# Mutating a nanobody against an MbtH domain protein

The target was an MbtH domain protein from unclassified Hyphomicrobiales.

Target sequence: MSDLVQFLCKGDHPVEASSRHKTREALKERIADGHVQIKFTDTRGGTEIGVPVDRNRSDLRGIENDNGSAEIKLVGDLTLDYVPVTCFARIDLATLQGEGHLEVR

Starting nanobody, numbered sequentially rather than by an antibody scheme: QVQLVESGGGSVQPGGSLRLSCVVSGYTSSVYYIGWFRQVPGKGLEWVSGIHTRDGKTYYADSVKGRFTISQDNAKNTVYLQMNSLKPEDTAMYYCAADLSEGSYRYAMSYWGKGTQVTVSS

All structures and mutation effects described here came from computation, and none was measured in an experiment.

## 1. His52→Arg/Leu100→Pro

The nanobody mutations His52→Arg/Leu100→Pro came out ahead of the starting sequence in the prediction. Position 52, in CDR2, made no stable target contact with either side chain. In CDR3, Pro100 still rested against target His35 but, having no amide hydrogen, lacked leucine's backbone hydrogen bond to target Gln37. The neighbouring binder Ser101 began packing against that glutamine. Neither mutation could be credited alone, and both were carried forward as the reference for the next comparison.

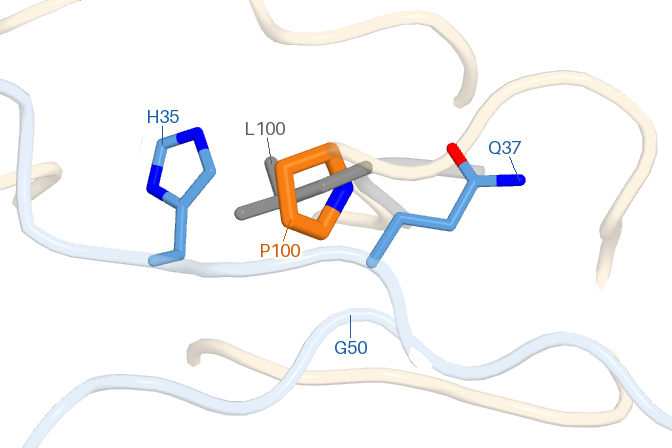
Leu100→Pro near target His35, Gln37 and Gly50, with the old side chain gray, the new one orange and target residues blue. Here and below, any dashes link polar atoms that lie close in one sampled model; the text goes by what most predictions agree on, which may be fewer bonds.

## 2. Ser110→Thr/Tyr111→Arg

Ser110→Thr/Tyr111→Arg, in CDR3, was predicted to be severely damaging. In the reference, both residues packed against target Pro52, while Ser110 hydrogen-bonded to the backbone of target Gly50 and Tyr111 both touched and hydrogen-bonded to target His35. The mutant could not be placed reliably on the target. Threonine's extra methyl may have crowded the site, or arginine may have been a poor substitute for the aromatic ring.

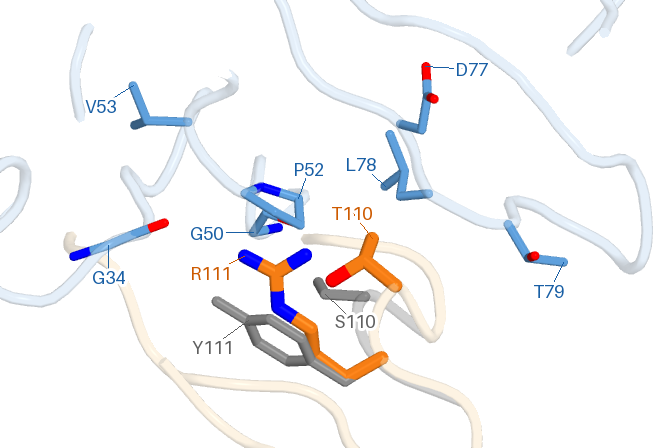
Ser110→Thr/Tyr111→Arg overlaid on the reference pose, near target Gly34, Gly50 and Pro52.

## 3. Glu102→Ser/Ser110→Leu

Predicted binding was sharply reduced by Glu102→Ser/Ser110→Leu in CDR3. Glu102 had formed a salt bridge with target Arg20, and Ser110 had contacted target Gly50 and Pro52. No trustworthy binding pose emerged. The lost charge and the replacement of a small hydroxyl side chain by a bulky hydrophobic one were both plausible causes.

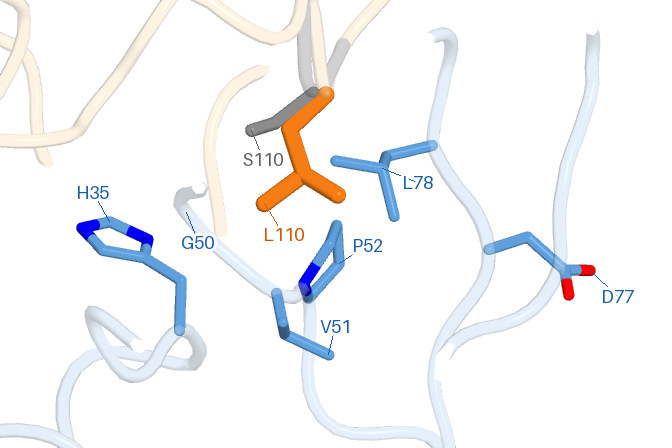
Ser110→Leu overlaid on the reference pose, near target His35, Gly50 and Pro52.

## 4. Tyr107→Arg

The predicted effect of Tyr107→Arg, in CDR3, was positive. Tyrosine had held target Asp81 only through a hydrogen bond between backbones. Arginine kept that bond, packed against the aspartate and formed a salt bridge with it. Since this was the only mutation, charge pairing was the likely source of the gain. This design became the reference.

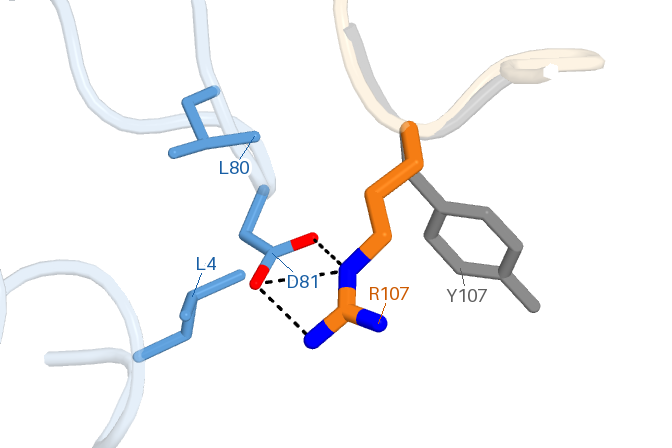
Tyr107→Arg beside target Leu4, Leu80 and Asp81.

## 5. Met109→Asp/Ser110→Val

With Met109→Asp/Ser110→Val in CDR3, the design fell far behind in the prediction. Met109 had paired its backbone with that of target Thr79, and Ser110 had hydrogen-bonded to the backbone of target Gly50. The mutant's placement was too uncertain to read contacts from. Valine had no hydroxyl to offer, and aspartate may have been unwelcome near an already acidic stretch of the target.

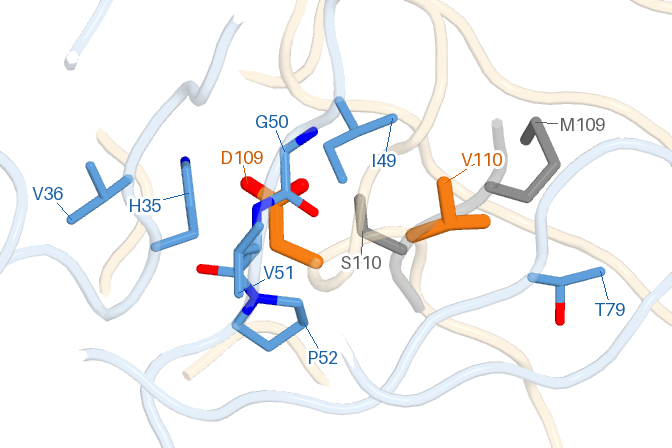
Met109→Asp/Ser110→Val superimposed on the reference pose, with target Ile49, Gly50, Pro52 and Thr79.

## 6. Pro100→Leu/Glu102→Tyr

Pro100→Leu/Glu102→Tyr, in CDR3, was predicted to be advantageous. Restoring leucine recovered the backbone hydrogen bond to target Gln37 and preserved packing against target His35. Glu102 had by then only grazed target Arg20 and Gln37, and Tyr102 merely brushed target Glu48. Between the mutations, binder Ser101 gained packing against Glu48 and hydrogen bonds to its side chain and backbone. Binder Tyr111 lost its hydrogen bond to target His35.

Removing a negative charge near target Glu48, or relieving proline's constraint, may have let the loop settle better. Both mutations entered the reference.

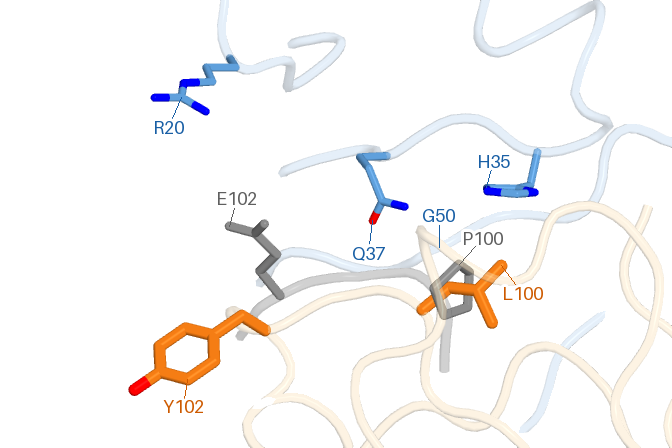
Pro100→Leu/Glu102→Tyr with target Arg20, His35, Gln37 and Gly50.

## 7. Ser104→Pro/Tyr111→Pro

Ser104→Pro/Tyr111→Pro had a strongly negative predicted effect. Within CDR3, Ser104 had shared a backbone hydrogen bond with target Glu48, while Tyr111 had hydrogen-bonded to the backbone of target Gly34 and leaned on target Pro52. The mutant yielded no reliable complex. Proline's rigid ring and missing amide hydrogen could have disrupted the loop, on top of the loss of tyrosine's contacts.

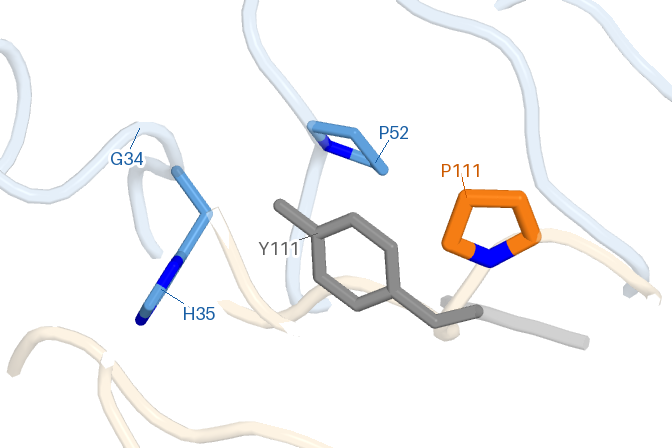
Tyr111→Pro laid over the reference pose, near target Gly34, His35 and Pro52.

## 8. Val31→Ile

Val31→Ile, in CDR1, was predicted to be tolerated. Neither side chain made lasting contact with the target, which probably explained why the added carbon mattered little. Binder Gln1 gained a hydrogen bond to the backbone of target Gly34 without evident benefit, and the mutation was not kept.

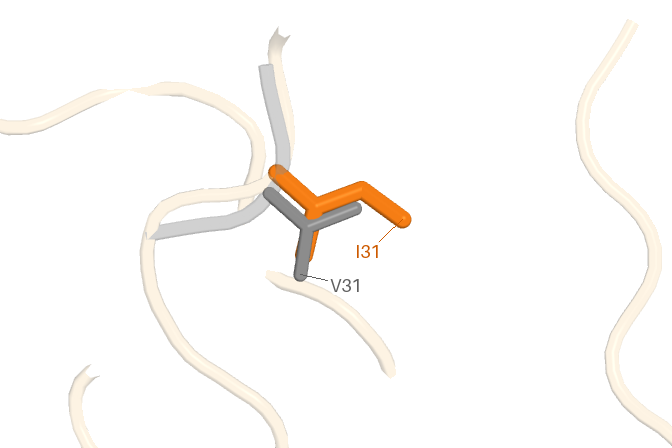
Val31→Ile, with no target residue close enough to draw.

## 9. Ile34→Met/Tyr102→Glu

Predicted binding was essentially unchanged by Ile34→Met/Tyr102→Glu. Binder position 34, in CDR1, had no persistent target contact before or after, and position 102 gave up only its glancing touch on target Glu48. Tyrosine therefore seemed dispensable, at least alongside Met34. The reference stayed as it was.

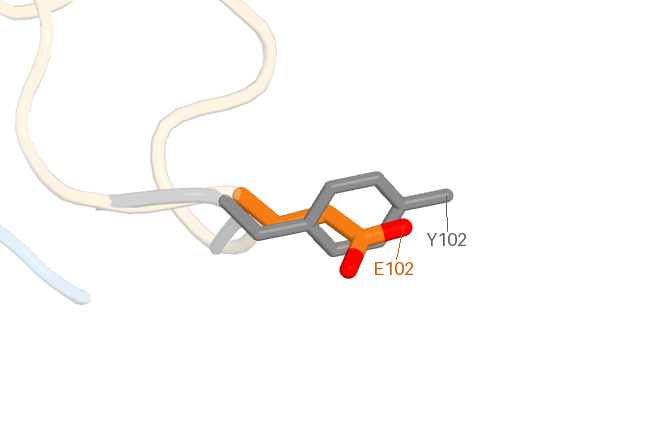
Tyr102→Glu, with no target residue within drawing range.

## 10. Arg107→Thr

Arg107→Thr came out far behind the reference in the prediction. Threonine retained the backbone hydrogen bond to target Asp81 but lost the packing and salt bridge. Elsewhere in CDR3, Ser101 and Ser104 each lost a hydrogen bond to target Glu48, although Tyr111 regained one to target His35. The long, positive side chain thus appeared to help seat other parts of the loop as well.

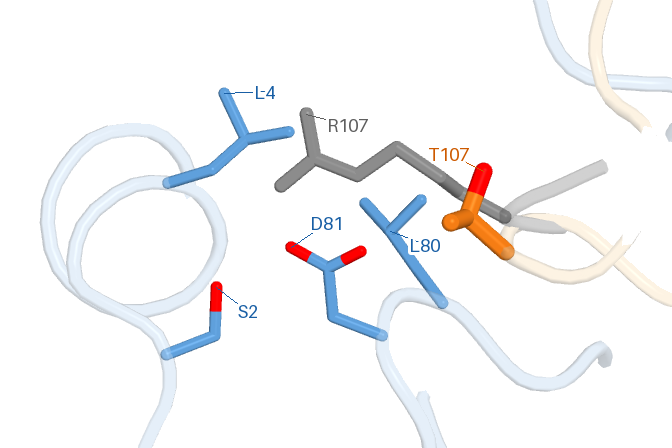
Arg107→Thr beside target Ser2, Leu4, Leu80 and Asp81.

## 11. Ser101→Arg/Arg107→His

The CDR3 pair Ser101→Arg/Arg107→His was predicted to be highly damaging. Ser101 had hydrogen-bonded to target Gln37 and Glu48 and packed against Glu48 and Ile49, while Arg107 had paired with target Asp81. No dependable pose was found. Arginine may have been too large for the serine's site, and the shorter, mostly neutral histidine was unlikely to sustain the salt bridge.

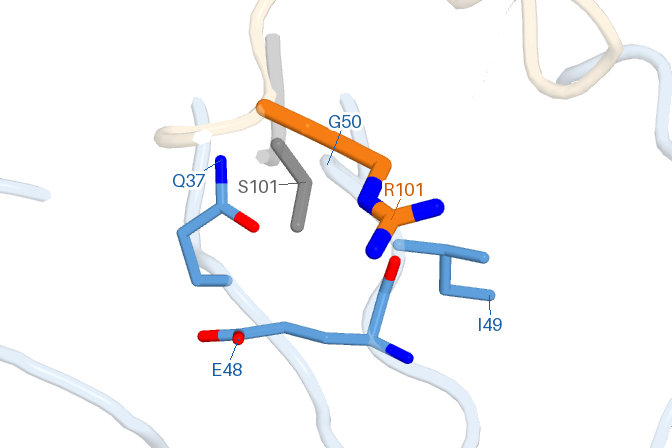
Ser101→Arg among target Gln37, Glu48, Ile49 and Gly50.

## 12. Ile34→Met

On its own, Ile34→Met greatly reduced predicted binding. Neither residue held a stable target contact, and the only contact lost was the hydrogen bond from binder Tyr111 to the backbone of target Gly34. An indirect effect on loop position was possible, but the contacts did not explain why the same mutation had been tolerated with Tyr102→Glu.

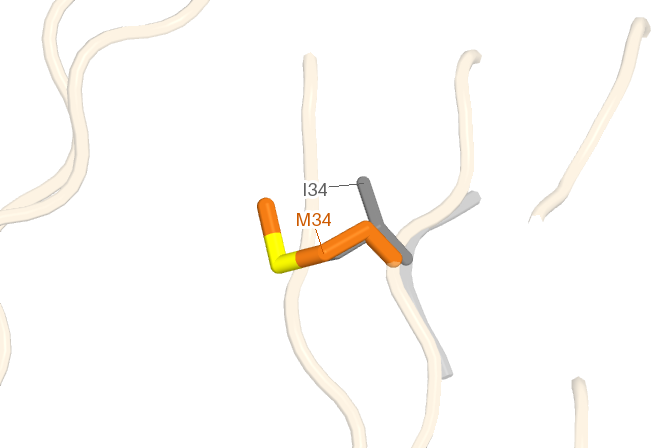
Ile34→Met, with no target residue near enough to show.

## 13. Arg106→Tyr

For Arg106→Tyr, the predicted effect was neutral. Although this CDR3 position adjoined binder Arg107, neither side chain consistently engaged the target. This suggested that arginine's value at 107 came from its specific partner rather than from overall positive charge. The mutation was not carried forward.

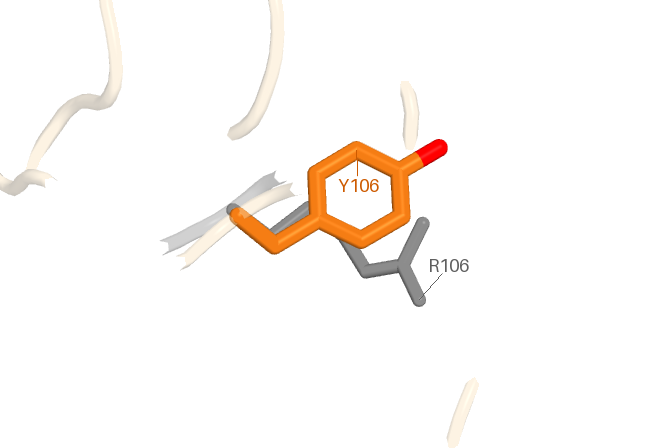
Arg106→Tyr, with no target residue close enough to include.

## 14. Tyr27→Asn/Met109→Asn

Tyr27→Asn/Met109→Asn left predicted binding much reduced. Tyr27, in CDR1, had rested against Asp33 in a target helix, and Met109 had made its backbone bond to target Thr79. The mutant's binding mode could not be established. Asparagine could in principle make the same backbone bond, so the loss of large, less polar side chains at either site was a likelier cause.

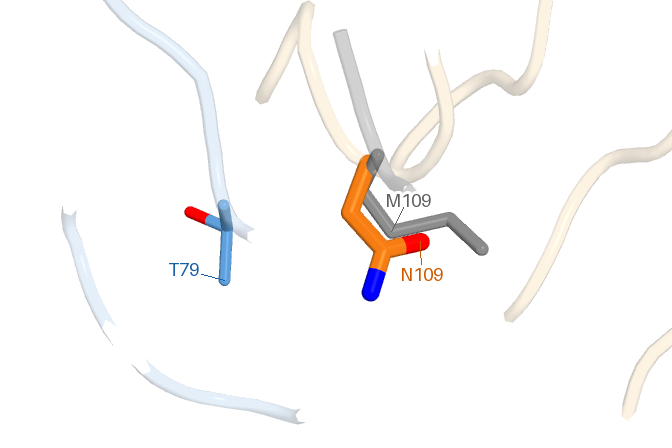
Met109→Asn overlaid on the reference pose, beside target Thr79.

## 15. Arg107→Tyr/Met109→Tyr

The prediction put Arg107→Tyr/Met109→Tyr far behind. The two CDR3 residues had formed backbone bonds to target Asp81 and Thr79, respectively, and the mutant had no convincing pose. Reverting position 107 removed the charge needed for the salt bridge. The starting nanobody had been modelled in place with Tyr107, however, so a bulky ring at 109 may have added to the damage.

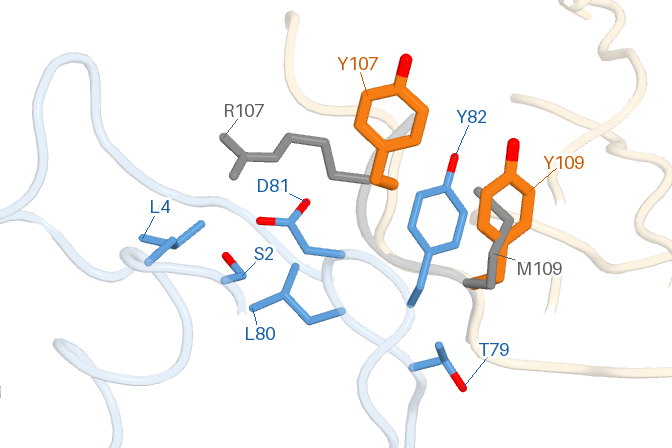
Arg107→Tyr/Met109→Tyr near target Thr79, Leu80, Asp81 and Tyr82.

## 16. Tyr27→Trp/Ser104→Leu

The predicted effect of Tyr27→Trp/Ser104→Leu was strongly negative. In CDR1, tryptophan did not maintain tyrosine's packing against target Asp33. In CDR3, Leu104 lost the backbone bond to target Glu48 and only skimmed target Thr47, Glu48 and Ile49. Binder Ser101 also lost packing and a hydrogen bond with Glu48. Leucine may have displaced this stretch of the loop, though the two mutations were not tested separately.

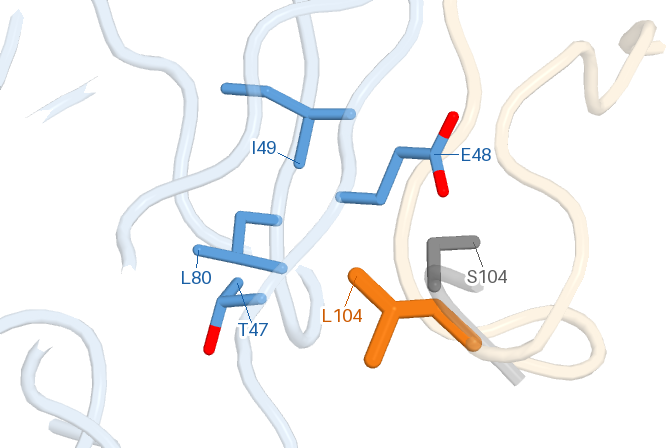
Ser104→Leu beside target Thr47, Glu48, Ile49 and Leu80.

## The best design and what the predictions favored

Design 6 was the best overall, with predicted binding greatly improved over the start. It carried His52→Arg/Glu102→Tyr/Tyr107→Arg, position 100 having returned to leucine, and its interface was modelled with confidence.

Final sequence: QVQLVESGGGSVQPGGSLRLSCVVSGYTSSVYYIGWFRQVPGKGLEWVSGIRTRDGKTYYADSVKGRFTISQDNAKNTVYLQMNSLKPEDTAMYYCAADLSYGSYRRAMSYWGKGTQVTVSS

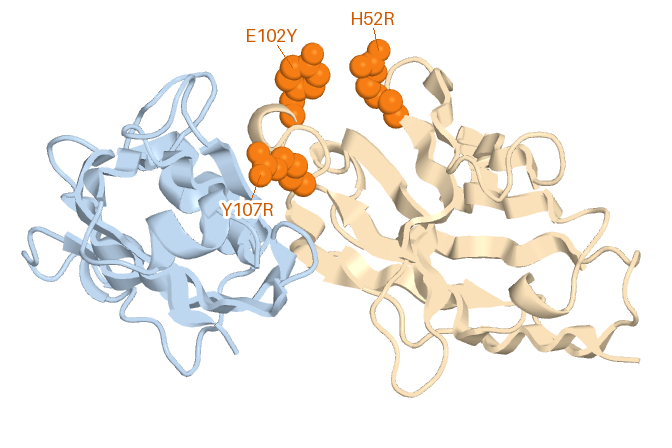
The final complex, with the target pale blue, the nanobody pale orange and side chains differing from the start as orange spheres.

The predictions favored a CDR3 that hydrogen-bonded along the target's strands and an adjoining loop. Binder Leu100, Ser104, Arg107 and Met109 used their backbones to hold target Gln37, Glu48, Asp81 and Thr79, respectively. Around them, binder Gln1 and Tyr27 met target Asp33, binder Ser30 met target His35, and framework Phe37, Trp47 and Trp112 covered target Tyr82 and Thr79.

The clearest side-chain preference was a long, positive arginine at binder position 107, facing target Asp81. Evidence from paired mutations, which was less certain, favored small serines at 101, 104 and 110, tyrosines at 27 and 111, and methionine at 109. Positions 31 and 106 tolerated the changes tried.

The predictions argued against enlarging those serines, putting prolines at 104 and 111, or giving up the salt bridge at 107. They also called for caution at binder Ile34, which mattered despite making no stable contact with the target.